The target was a putative bacterial gamma-glutamylcyclotransferase with the sequence: MYLFVYGSLLSHNSHNYLLKGCKFIGKAILEGFGLYKVSWYPAIVPKENSKVLGEVYQIDPSTLKKIDEFEDEGELYKRKEVEVILNDNRKIKAWAYIYLCDVDENNYIPFESQPWNG

The starting design was a 72-residue minibinder with the sequence: SAELERLIQQARDTRRDGARKVARINQLTKEAKENPGRKPELEPKITALQRQAEALRQRLIRLEAQIYAILS

A model of the two together, with the target as the first chain:
């Protein structure tokens, strides 16, 4: 199974250790979503004419369970299957964590300022 | 190792608890902005939650450092 990450789980960021031993597949783009700063971490929500730069990892069910707990799945984020575009233009289905709480439009992060750093 | 697993579980719990406080801060901040008469009630609550969220953030940074030290 595949996981698309865009925030603290990115390869250069603070919680990437949760993906230790997982196969890095590549950089990817998720269309139809916008990236927002929530605090020291970000979130994504549906947004027309917007896109999110991230990374895809191949993961197993035990890793998915750990990430669900880390993201407070069902309360803060909803895990959804999305279609992402790899650098070689392949489209693959991956899990992504979509924010369930309010975002502030003033905290929108344009694509040029991505990926998230932190 | 049992120590690594314990630290990772503590990091997950700390992240979740901090993120729940952040969501509450953002909700109360929006309410205070939309209802200025409630600011005297809401602002102390927001300040206390911000202090708590920052403490959890600092704990998370320390847990992260311990985890990476073991993994190195």
């Amino acid at each position: 199974m595949y996981l698309f990450v865009y925030g603290s789980l990115l390869s250069h960021n603070s919680h990437n250790y949760l993906l230790k031993g997982c196969k890095f597949i590549g950089k990817a783009i998720l269309e139809g979503f916008g990236l927002y700063k929530v605090s020291w971490y970000p979130a994504i929500v549906p947004k027309e004419n917007s896109k999110v730069l991230g990374e895809v990892y191949q993961i197993d069910p035990s890793t998915l369970k750990k990430i669900d707990e880390f993201e407070d799945e069902g309360e803060l984020y909803k895990r959804k299957e999305v279609e992402v575009i790899l650098n070689d233009n392949r489209k693959i289905k991956a899990w992504a964590y979509i924010y369930l709480c309010d975002v502030d439009e003033n905290n929108y992060i344009p694509f040029e300022s991505q990926p998230w750093n932190g | 190792s049992a120590e690594l697993e314990r630290l990772i579980q503590q990091a997950r719990d700390t992240r979740r608890d901090g993120a729940r406080k952040v969501a509450r801060i953002n909700q109360l901040t929006k309410e205070a902005k939309e209802n200025p008469g409630r600011k005297p009630e809401l602002e102390p609550k927001i300040t206390a939650l911000q202090r708590q969220a920052e403490a959890l953030r600092q704990r998370l940074i320390r847990l992260e450092a311990q985890i990476y030290a073991i993994l190195s």

The binder presented two helices to a site formed mainly by target loops and helices. Helix 1 lay against the S39–Y41 loop and the stretch from K66 to L76, and also reached Y17 and D102. Helix 2 met target W40 and the segment from S14 to K20. All structures and binding effects described here were computed, with none measured experimentally. Each mutant was made from, and compared with, the best design up to that point, termed the current lead.

## Mutant 1: R57H

Binder R57, in helix 2, rested against target W40. Variant R57H behaved as an improved binder in the predictions and became the current lead. Histidine kept the same partner, so the contacts alone did not explain the gain, although a compact aromatic ring may fit the indole better than a long, flexible arginine.

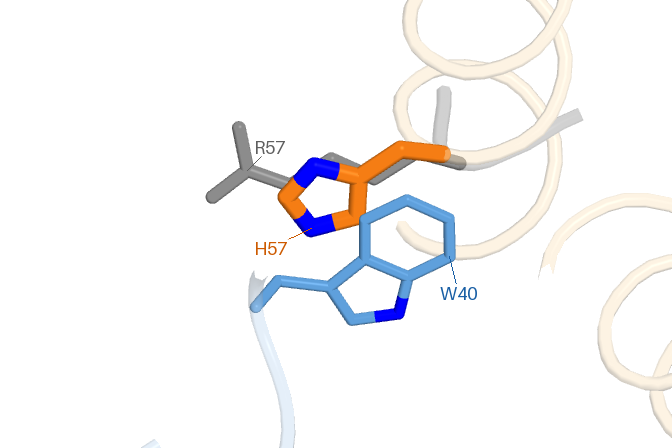
R57H beside target W40, with the old side chain in gray, the new one in orange and the target residue in blue. Here and below, any dashes link polar atoms that lie close in one sampled model; only those that persist from model to model count as bonds in the text.

## Mutant 2: G18M

G18M added a long side chain to helix 1, where the binder's glycine only grazed target W40. The computed verdict was a severely impaired binder, and glycine was retained. No reliable binding arrangement emerged, possibly because the helix passed too close to W40 to leave room for methionine.

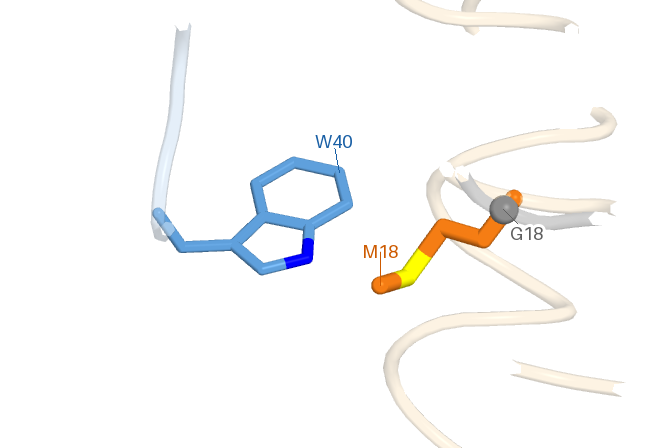
G18M shown with target W40.

## Mutant 3: V22T

Binder V22, in helix 1, nestled against target V38, S39, W40 and Y41. With V22T in place, the binder was predicted to fall far short of the current lead, and the mutant was dropped. Threonine touched only S39. Since the two side chains are nearly the same shape, the likely cost lay in putting a hydroxyl where a methyl had met a largely nonpolar surface.

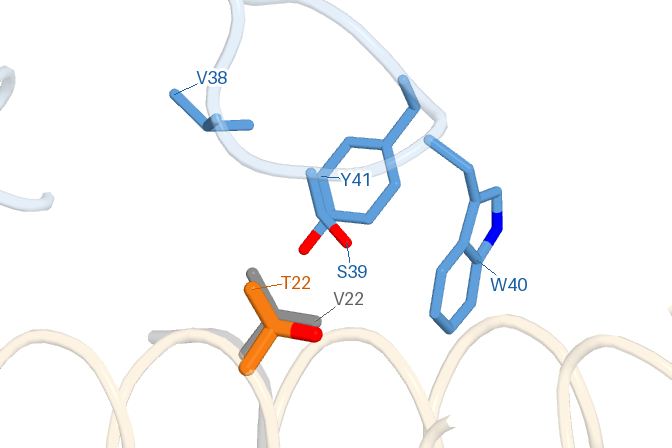
V22T with target V38, S39, W40 and Y41.

## Mutant 4: L71R

Near the end of helix 2, binder L71 leaned on target K20. Following L71R, the modelled complex showed impaired binding, so leucine stayed. The arginine contacted target Y17 but brought its positive charge close to K20, while binder Y68 lost its packing against target S14 and its hydrogen bonds to the S14 and Y17 backbones. Charge repulsion may have unsettled this end of the helix.

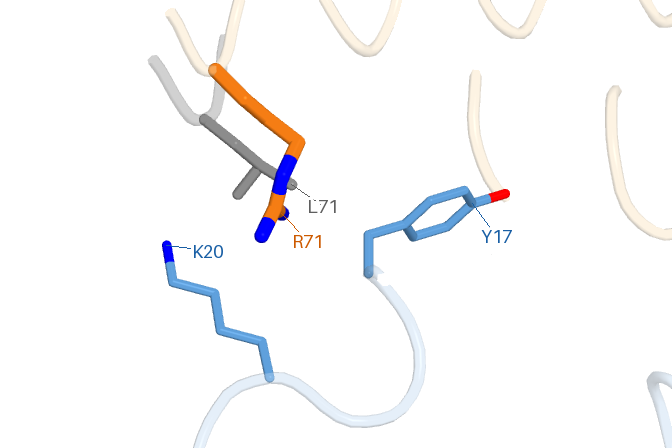
L71R with target Y17 and K20.

## Mutant 5: A11L

Binder A11, in helix 1, made only glancing contact with target Y17. Here A11L lowered predicted binding sharply and was not kept. The leucine reached target H15, which binder L60 no longer touched, and binder Y68 lost both its packing and its hydrogen bond with Y17. New contacts from binder A53 to target W40 and binder L71 to Y17 suggested that the extra bulk had forced helix 2 to shift.

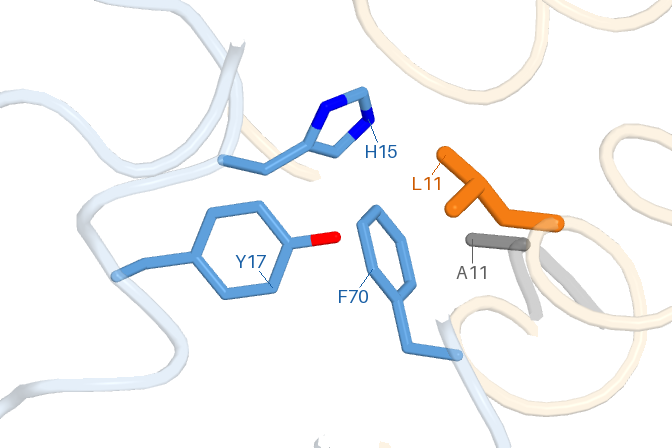
A11L with target H15, Y17 and F70.

## Mutant 6: R16D

Binder R16, in helix 1, lay against target D72. In comparison to the current lead, the binder carrying R16D showed a large loss of predicted affinity and was discarded. It could not be placed on the target with confidence. A plausible cause was repulsion between the new carboxylate and the acidic target patch formed by E69, E71 and D72.

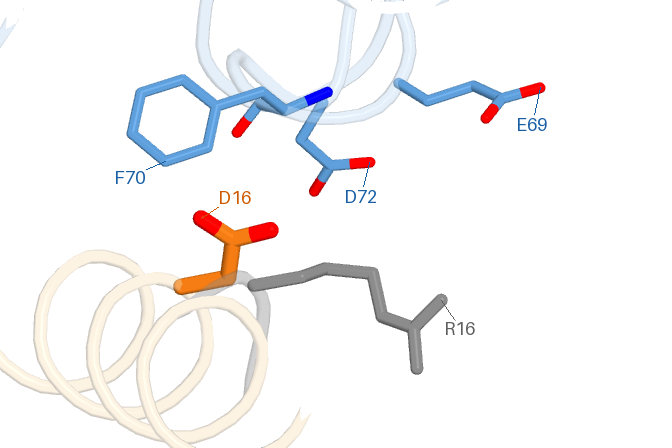
R16D with target E69, F70 and D72.

## Mutant 7: I8P

Early in helix 1, binder I8 contacted target Y17. Variant I8P behaved as a compromised binder in the calculations, leaving the current lead unchanged. Proline made no consistent contact with the target. It also lacks the amide hydrogen needed for helical hydrogen bonding, so local distortion may have compounded the lost packing.

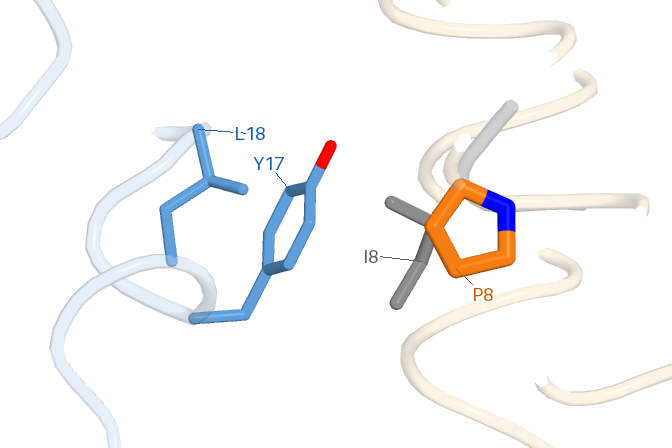
I8P with target Y17 and L18.

## Mutant 8: R15Q

R15Q replaced a helix 1 arginine that lay against target F70, hydrogen-bonded to its backbone and formed a salt bridge with target E71. The predicted verdict was an improved binder, and R15Q joined R57H in the current lead. Glutamine kept the F70 packing and made a hydrogen bond to target W40. Both of the arginine's polar contacts disappeared, as did a hydrogen bond from the binder A19 backbone to target Y41. A shorter, neutral side chain may have been easier to bury among these aromatic rings, outweighing those losses.

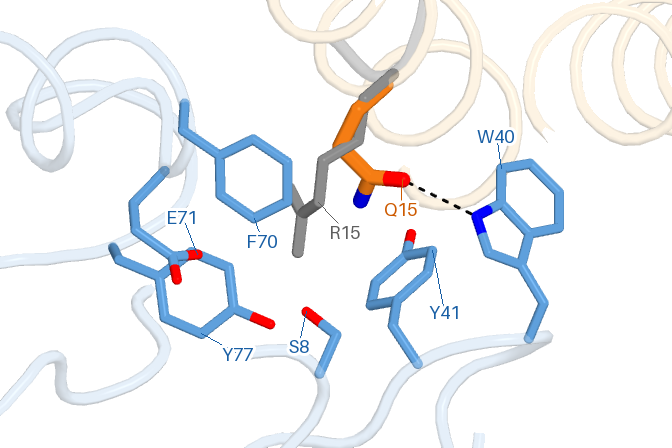
R15Q with target residues including W40, Y41, F70 and E71.

## Mutant 9: V22I

Binder V22 still contacted all four target residues from V38 to Y41. With V22I in place, the binder roughly matched the current lead in predicted binding, and valine was retained. Isoleucine touched S39, W40 and Y41, though not V38. Nonpolar contact with the two aromatic residues seemed to be what mattered, and the extra carbon brought no evident benefit.

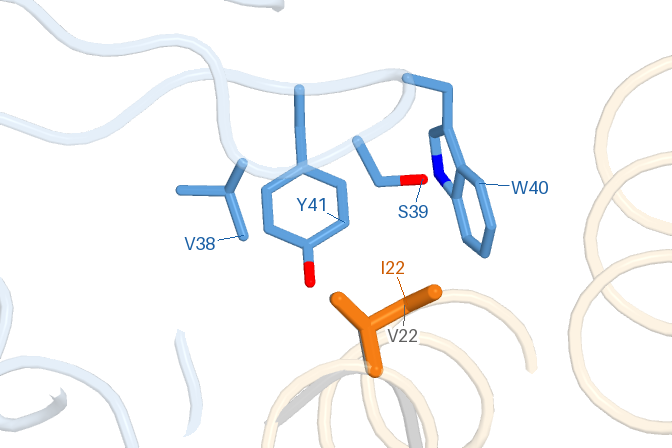
V22I with target V38, S39, W40 and Y41.

## Mutant 10: H57I

The histidine adopted at binder position 57 sat against target W40. Following H57I, the complex showed greatly impaired binding in the predictions, and histidine remained. There was no dependable model of the contacts. Hydrophobicity alone was apparently insufficient: histidine and arginine both offer a flat group that can lie against an indole, whereas branched isoleucine does not.

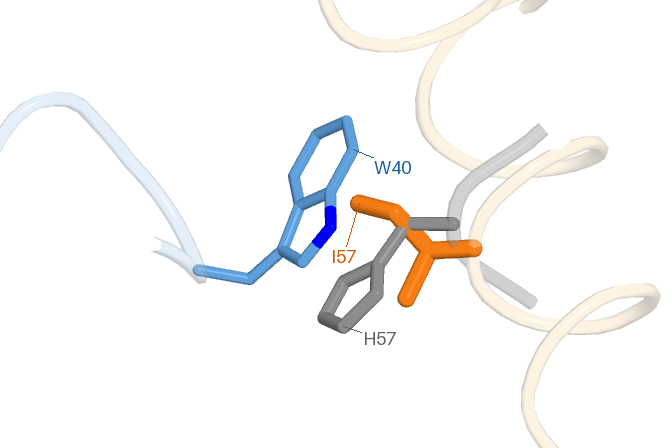
H57I shown with target W40.

## Mutant 11: L60F

Binder L60, in helix 2, touched both target H15 and W40. Here L60F lowered computed binding substantially and was rejected. Phenylalanine kept the H15 contact but lost W40, while binder A23 gained a contact with target C101. The larger, rigid ring probably fitted this space poorly and altered how the binder was seated.

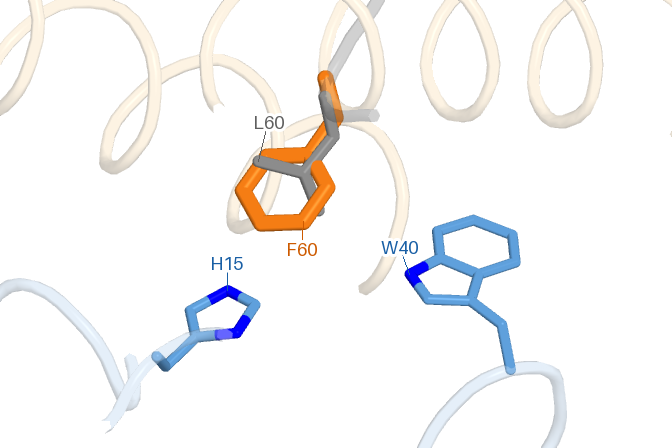
L60F with target H15 and W40.

## Mutant 12: L60A

L60A shortened the same binder leucine, between target H15 and W40, to a methyl group. Relative to the current lead, this mutant showed a large loss of expected affinity and was set aside. Alanine had no stable target contact. Binder Q15 and A53 gained packing against W40, and the binder A19 backbone bonded to target Y41, but these apparently could not compensate for the space left empty.

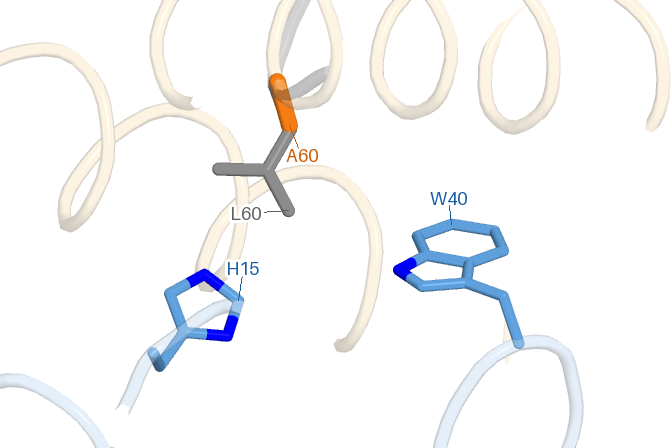
L60A with target H15 and W40.

## Mutant 13: G18L

Binder G18 lay just within reach of target W40. Variant G18L was predicted to behave as a severely compromised binder and was not carried forward. As with methionine, no convincing complex was obtained. The shared result for a flexible and a branched side chain suggested that glycine's small size let helix 1 approach the target closely.

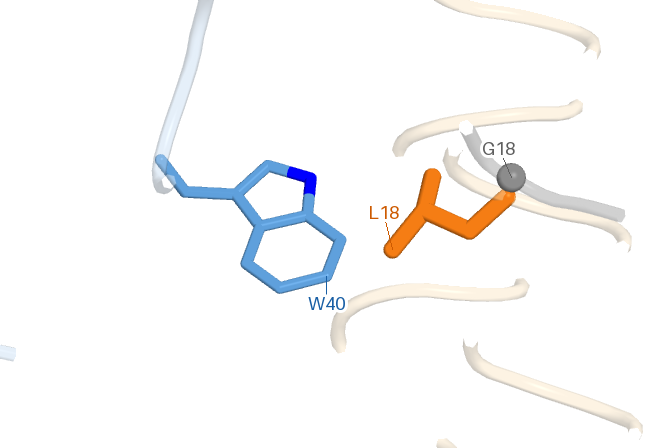
G18L shown with target W40.

## Mutant 14: K30R

K30R replaced the helix 1 lysine that formed a salt bridge with target D102. The modelled verdict was an equivalent binder, and the current lead kept lysine. Arginine preserved the salt bridge, and binder R12 picked up a contact with target L18. Either positively charged group appeared adequate opposite D102.

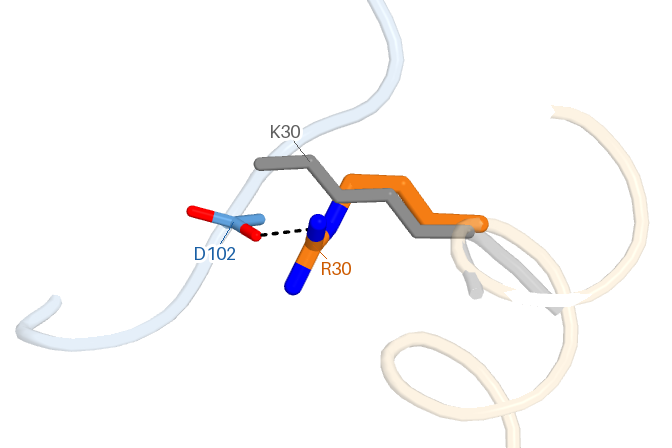
K30R shown with target D102.

## Mutant 15: E64D

Binder E64, in helix 2, lay against target H15 and hydrogen-bonded to it. With E64D in place, the binder was predicted to outperform the current lead, and the replacement was kept alongside R57H and R15Q. Aspartate hydrogen-bonded to both target H15 and Y17, with its packing transferred to Y17. Binder R12 gained contact with target L18, while binder Y68 lost its bond to the Y17 backbone. The shorter side chain probably held its carboxylate where it could serve two partners.

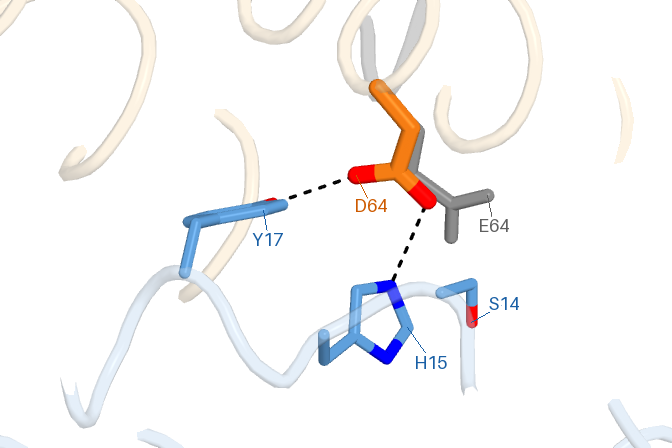
E64D with target S14, H15 and Y17.

## Mutant 16: I8T

Binder I8 still rested on target Y17. Following I8T, the complex showed essentially unchanged computed binding, and isoleucine stayed. Threonine, unlike proline, maintained the Y17 contact. This position seemed to accept some polarity, provided that the residue could still reach the tyrosine from an intact helix.

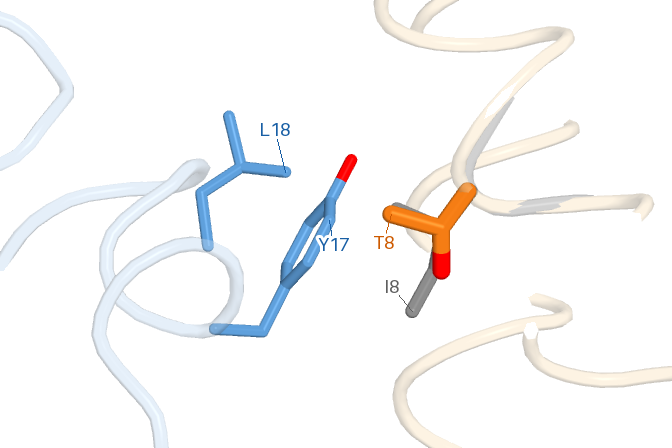
I8T with target Y17 and L18.

## Mutant 17: R12E

Binder R12, in helix 1, contacted target L18, K66 and F70 and formed a salt bridge with E69. Here R12E kept predicted binding about steady and was not adopted. Glutamate retained L18 and F70, but lost K66 and the salt bridge and placed a like charge near E69. The position may therefore have contributed more through its aliphatic stem than through its charge.

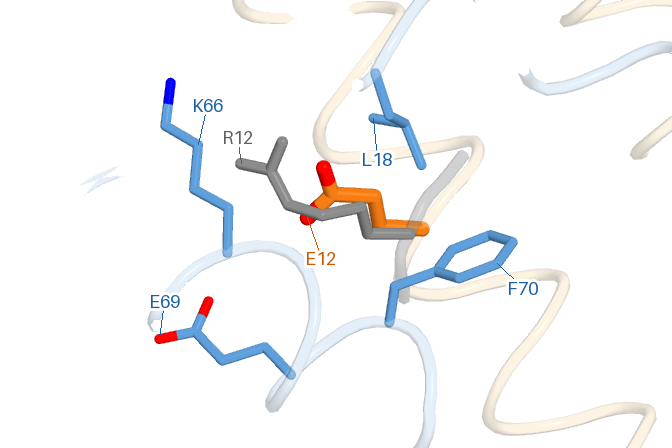
R12E with target L18, K66, E69 and F70.

## Mutant 18: L60D

In the current lead, binder L60 sat against target H15. By comparison, the binder carrying L60D showed a loss of predicted affinity, and leucine was retained. Aspartate hydrogen-bonded to H15, binder Q15 and A53 gained contacts with target H15 and W40 respectively, and binder R12 lost its salt bridge to target E69. The new hydrogen bond may have partly offset the lost nonpolar packing, consistent with a milder penalty than those of alanine and phenylalanine.

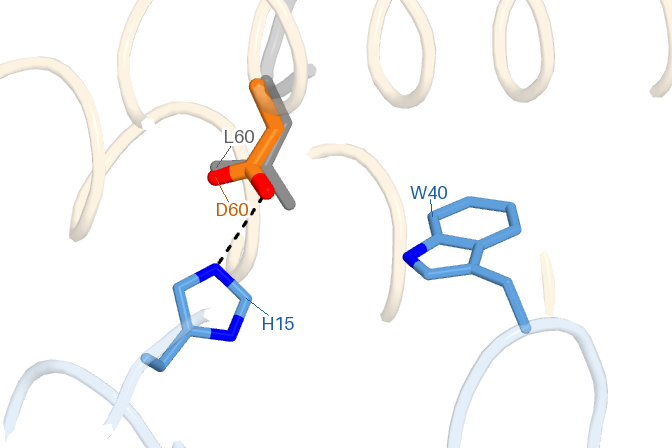
L60D with target H15 and W40.

## The final design and the target's preferences

The best design combined R15Q, R57H and E64D, and was predicted to bind far better than the starting design. Its sequence was: SAELERLIQQARDTQRDGARKVARINQLTKEAKENPGRKPELEPKITALQRQAEALHQRLIRLDAQIYAILS

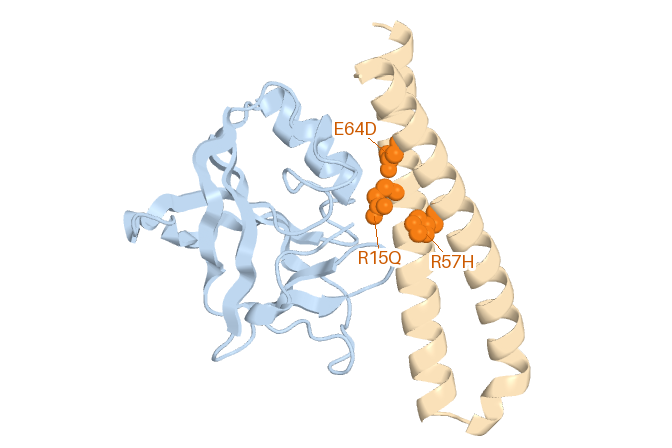
The final complex, with the target in pale blue, the binder in pale orange and the side chains introduced by R15Q, R57H and E64D as orange spheres.

The predictions favored a binder fitted closely around target W40, H15 and Y17. Around W40, they preferred histidine at binder position 57, a neutral hydrogen-bonding glutamine at 15, glycine at 18, and nonpolar valine or isoleucine at 22. Toward H15 and Y17, they favored a small alanine at binder position 11, a medium-sized leucine at 60 and a short carboxylate at 64. Binder I67 and Y68 also covered Y17, with Y68 bonding to the target N13 and S14 backbones, although neither was varied.

Charge mattered unevenly. The calculations disfavored aspartate at binder position 16, near target D72, and arginine at binder position 71, near target K20, yet tolerated charge reversal at 12 and either basic residue at 30. Position 8 accepted isoleucine or threonine but was penalized for proline. Along with the acid at 16, the changes most costly to predicted binding were added bulk at 11 or 18, a hydroxyl at 22, isoleucine at 57, and a larger or much smaller side chain at 60.